# Substitutions in a minibinder against a bacterial type II secretion system protein

The starting design was a 65-residue minibinder, two helices joined by a loop, set against a largely helical surface of a bacterial type II secretion system protein.

Target sequence: MTLGLLVAVPVLETQLKRENEEELIFRGQQYVEAIRLYQLKRPGSFPQSLEELTKEKCLRRLYPDPASKSGQWNLLLIPPVTASPGTGAQAGGTDKLLVATPAGLKKISRPQIVGVVSSSPEKSVRIYDGEEYYQKWLFYYGQTPGKKPQLIYQTAEK

Starting binder: DIIIIIIKKFLKYVKILYKRFIERLDYYEWNPSYRGKPELYKKEKRRFRRKLFRLFILFIIVLLA

The binder's first helix ran from target Leu5 and Leu12, past Glu19 and Phe26, to a loop containing Arg60. Its second helix added salt bridges and hydrophobic contacts. All structures and binding effects here are model predictions, not experimental findings.

Each candidate was compared with the reference, the best design so far. Substitutions were always in the binder.

## Phenylalanine in place of both Tyr13 and Leu17

In the first helix, Tyr13 lay against target Leu12, Gln15, Leu16 and Glu19, hydrogen-bonding to the Gln15 backbone. Leu17 touched target Glu19. The candidate was predicted to bind more weakly. Phe17 kept its contact, but Phe13 reached only the two leucines, suggesting that the tyrosine hydroxyl mattered.

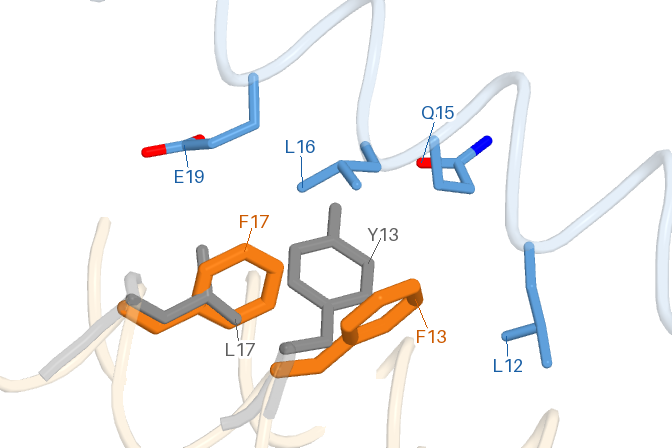
Phenylalanine in place of Tyr13 and Leu17 (old side chains gray, new orange), with target Leu12, Gln15, Leu16 and Glu19 in blue. Each close-up shows one of several predicted models, with close polar atoms joined by dashes; only those that persist from model to model count as bonds in the text.

## Asparagine in place of Tyr13, glutamate in place of Asp26

Tyr13 spanned target Leu12 to Glu19, while Asp26, farther along the helix, formed a salt bridge with target Arg60. The pair was expected to hurt. Glu26 preserved the bridge, but Asn13 only grazed target Leu16, probably being too small and polar to cover the leucines.

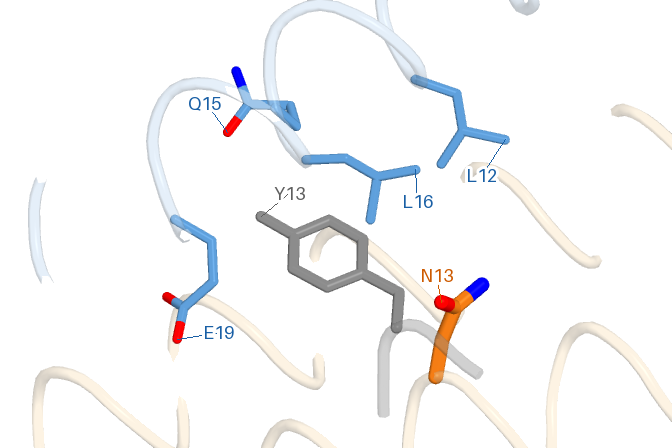
Asparagine in place of Tyr13, beside target Leu12, Gln15, Leu16 and Glu19.

## Leucine in place of Arg24, glutamate in place of Leu58

Arg24, in the first helix, paired with target Glu23 and touched Phe26. Leu58, in the second, rested on target Val11 and Leu12. This candidate scored as inferior. Leu24 kept only Phe26, and Glu58 turned to hydrogen-bond with target Gln15. Losing either the salt bridge or the hydrophobic packing could explain the result.

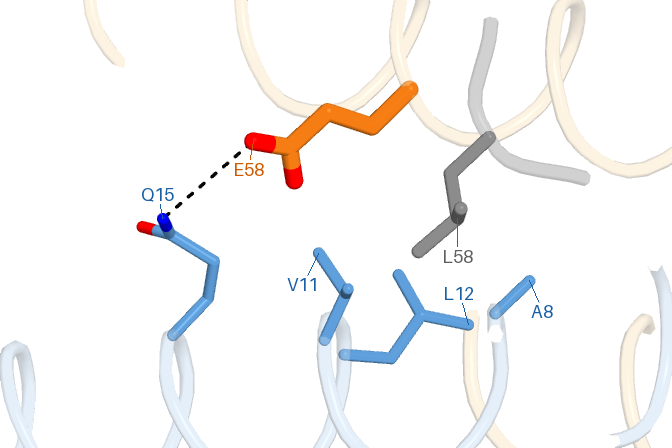
Glutamate in place of Leu58, near target Ala8, Val11, Leu12 and Gln15.

## Tryptophan in place of Phe10, histidine in place of Ser33

Phe10, in the first helix, leaned on target Leu12, and loop residue Ser33 brushed target Glu33 and Arg36. Predicted binding was about unchanged, so the reference stayed. Both new side chains made only marginal contact, their extra bulk apparently adding little.

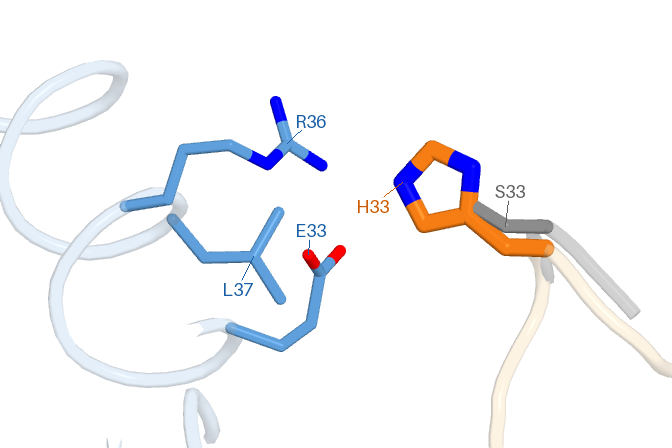
Histidine in place of Ser33, near target Glu33, Arg36 and Leu37.

## Arginine in place of Lys51

From the second helix, Lys51 formed salt bridges with target Glu19 and Glu22. The substitution brought a predicted loss. Arg51 retained both bridges, so the contacts did not explain the difference.

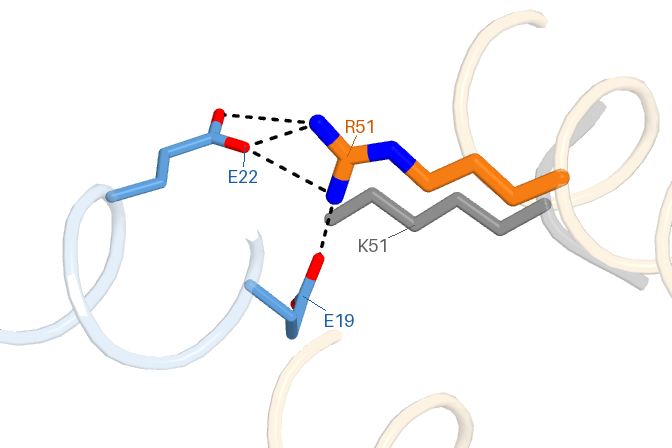
Arginine in place of Lys51, with target Glu19 and Glu22.

## Phenylalanine in place of Glu23, arginine in place of Tyr28

In the first helix, binder Glu23 paired with target Arg61 but also sat near the target's own Glu23. Tyr28 skimmed target Phe26. By the model, this candidate was less likely to bind. Phe23 met target Phe26 and Tyr63, while Arg28 remained peripheral. Aromatic packing may not have repaid the lost salt bridge.

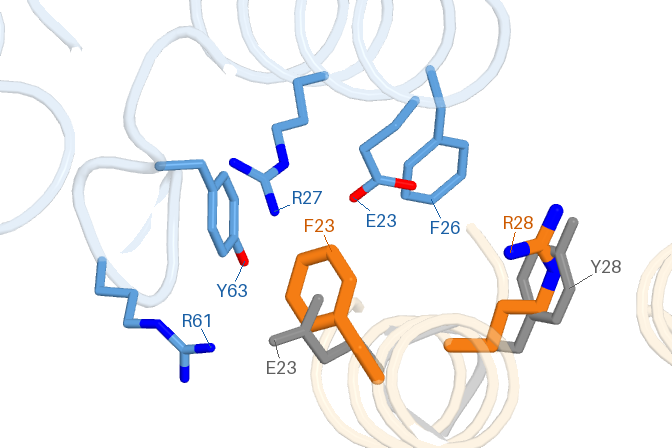
Phenylalanine in place of Glu23 and arginine in place of Tyr28, with target Glu23, Phe26, Arg27, Arg61 and Tyr63.

## Leucine in place of Ile7, arginine in place of Leu17

Ile7, in the first helix, had no lasting target contact, and Leu17 touched target Glu19. Weaker binding was predicted. Leu7 stayed out of contact. Arg17 formed a salt bridge with Glu19 while binder Arg20 lost its own, so the arginines may have competed for one partner.

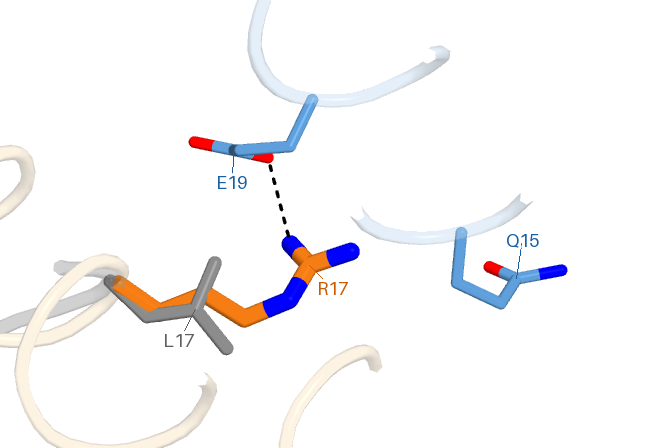
Arginine in place of Leu17, near target Gln15 and Glu19.

## Aspartate in place of both Ser33 and Lys51

Ser33 lay loosely by target Glu33 and Arg36, and Lys51 bridged target Glu19 and Glu22. The result was a predicted loss. Asp33 paired with Arg36 but approached Glu33, and Asp51 traded both bridges for a like charge near Glu19. Repulsion was a plausible cause at either site.

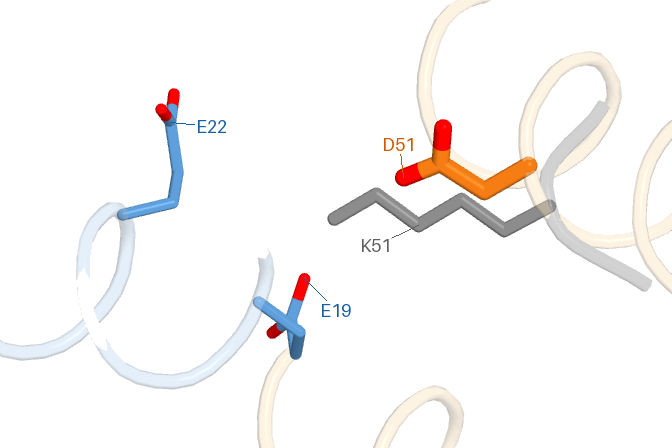
Aspartate in place of Lys51, with target Glu19 and Glu22.

## Tyrosine in place of Arg20, glutamine in place of Arg47

Arg20, in the first helix, bridged target Glu19, hydrogen-bonded to Asn20 and touched Glu23, close to the like-charged Arg27. Arg47, in the second, paired with target Glu22. The candidate scored about level with the reference and was not kept. Gln47 lost contact, but Tyr20 retained the packing and the Asn20 bond. Relief of repulsion perhaps offset the missing bridges.

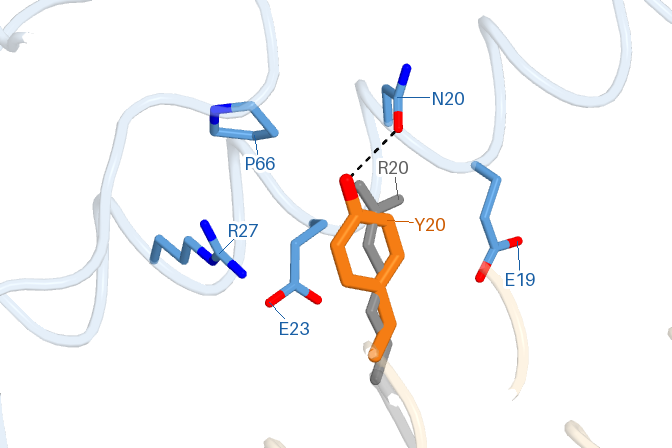
Tyrosine in place of Arg20, among target Glu19, Asn20, Glu23, Arg27 and Pro66.

## Leucine in place of Ile2, tyrosine in place of Trp30

At opposite ends of the first helix, Ile2 had no steady partner and Trp30 lay across target residues Lys57 to Arg60. The candidate was predicted to bind more tightly and became the reference. Leu2 reached target Leu5, Tyr30 hydrogen-bonded to the target Lys57 backbone, and binder Ser33 gained hydrogen bonds to target Glu33 and Arg36. Either substitution could have supplied the benefit.

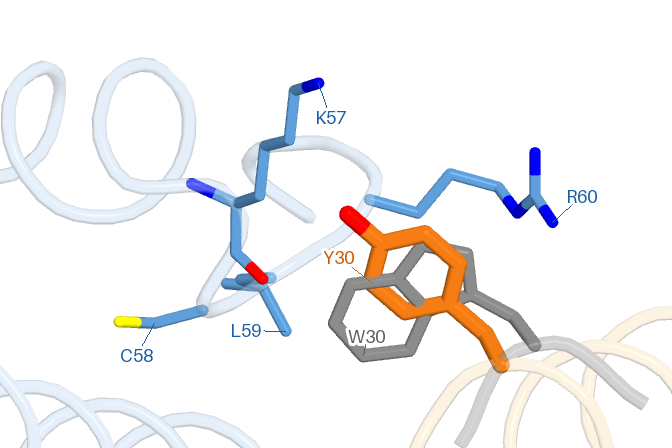
Tyrosine in place of Trp30, against target Lys57, Cys58, Leu59 and Arg60.

## Aspartate in place of Ser33, proline in place of Ala65

Ser33 now hydrogen-bonded to target Glu33 and Arg36, while the terminal Ala65 grazed target Thr2 and Gly4. These substitutions were expected to hurt. Pro65 lost contact, and Asp33 again gained an Arg36 bridge while crowding Glu33. A neutral hydroxyl may better suit a spot between opposite charges.

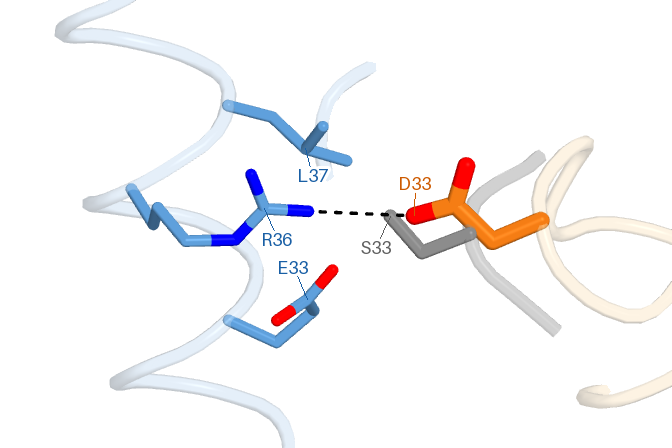
Aspartate in place of Ser33, near target Glu33, Arg36 and Leu37.

## Histidine in place of Leu17

Leu17 still rested on target Glu19, one turn from binder Tyr13. The predicted loss was large. His17 kept the contact and binder Arg54 gained a bridge to Glu19, but Tyr13 lost its hold on target Gln15, and binder Leu58 left target Val11. Leucine may have helped seat these neighbors.

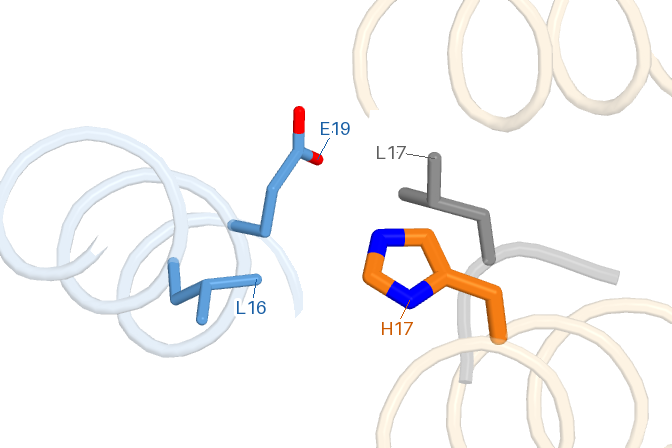
Histidine in place of Leu17, beside target Leu16 and Glu19.

## Lysine in place of Ile3

Near the start of the first helix, Ile3 made only glancing contact with target Leu5. The candidate was superior by the score and became the reference. Lys3 packed against Leu5, perhaps using its hydrocarbon stem while leaving its charge in water.

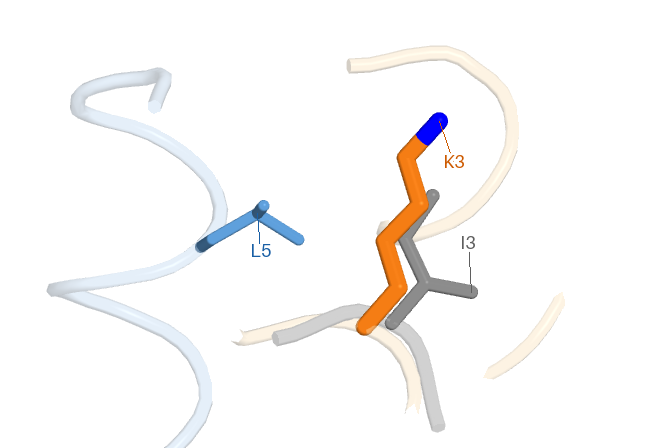
Lysine in place of Ile3, beside target Leu5.

## Phenylalanine in place of Asn31, lysine in place of Tyr34

In the loop, Asn31 brushed target Glu33 and Leu37, and Tyr34 rested on Glu33. The model rated this candidate less likely to bind. Phe31 reached target Leu37 and Cys58, but Lys34 lost contact and binder Ser33 lost both hydrogen bonds. Disturbing the loop probably outweighed the new packing.

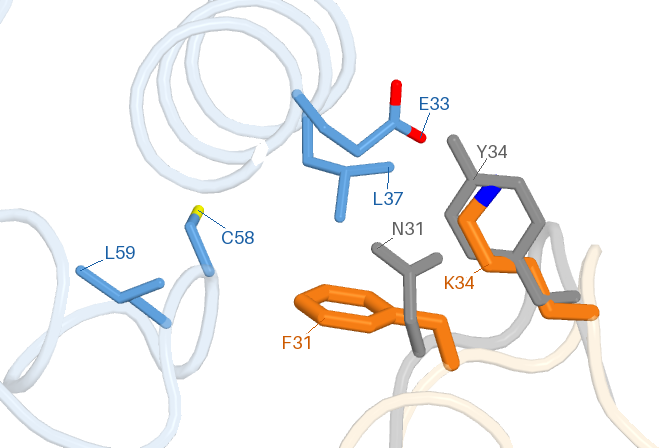
Phenylalanine in place of Asn31 and lysine in place of Tyr34, with target Glu33, Leu37, Cys58 and Leu59.

## Isoleucine in place of Phe10, lysine in place of Ile57

Phe10 touched target Leu12, while Ile57, in the second helix, had no steady target contact. The pair gave a predicted gain and was carried forward. Ile10 kept Leu12, binder Lys57 stayed off the target, and binder Val62 and Ala65 settled onto target Leu5. The smaller residue at position 10 may have allowed a closer fit, though neither substitution was tested alone.

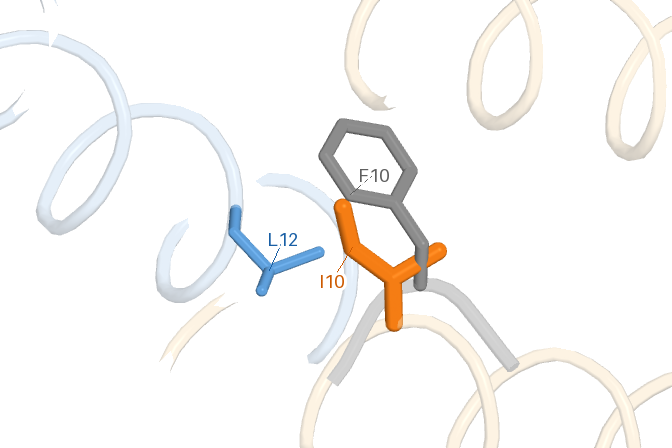
Isoleucine in place of Phe10, against target Leu12.

## Leucine in place of Tyr13, asparagine in place of Arg20

Tyr13 still spanned target Leu12 to Glu19, and Arg20 engaged target Glu19, Asn20 and Glu23. The candidate was predicted to bind more weakly. Leu13 touched only Leu16, while binder Asn20 exchanged the Glu19 salt bridge for a hydrogen bond. Both shorter side chains probably lacked the necessary reach.

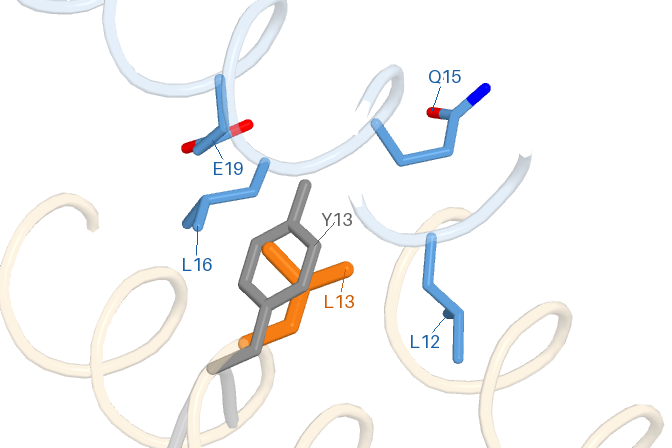
Leucine in place of Tyr13, beside target Leu12, Gln15, Leu16 and Glu19.

## The final design and what the predictions favor

The best design carried Leu2, Lys3, Ile10, Tyr30 and Lys57. It was predicted to bind far more tightly than the start, with a confidently modelled interface.

Final binder: DLKIIIIKKILKYVKILYKRFIERLDYYEYNPSYRGKPELYKKEKRRFRRKLFRLFKLFIIVLLA

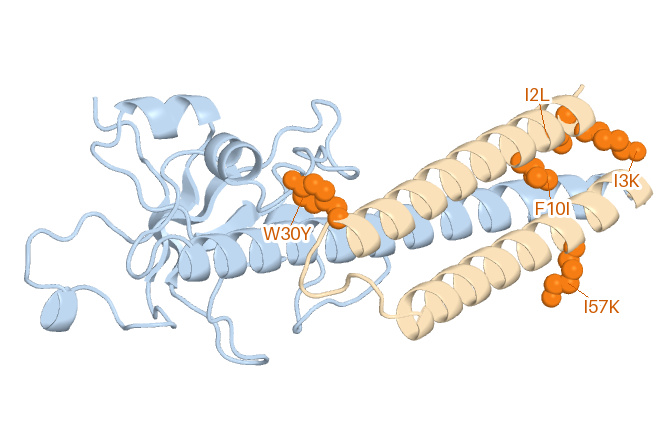
The final complex, with the target pale blue, the binder pale orange and the substituted side chains as orange spheres.

The predictions favor aliphatic side chains at binder positions 2, 6, 10, 58 and 62, covering the target's hydrophobic stretch from Leu5 to Leu12. At the center, they favor Tyr13, which combined packing with a backbone hydrogen bond, and Leu17 beside it. Every candidate altering either fared worse, although only position 17 was changed alone.

Farther along, the modelled interface relied on complementary charges: binder Lys51 for target Glu19 and Glu22, Arg24 for target Glu23, and acids at positions 23 and 26 for target Arg61 and Arg60. Position 20 appeared to need length more than charge. Binder Tyr27 and Tyr30 covered target Phe26 and the Arg60 loop, respectively, while Ser33 and Tyr34 met target Glu33.

The predictions discourage histidine at binder position 17 and arginine at 51. Less certainly, since these came in pairs, they also argue against acids at 33, 51 or 58 and smaller side chains at 13.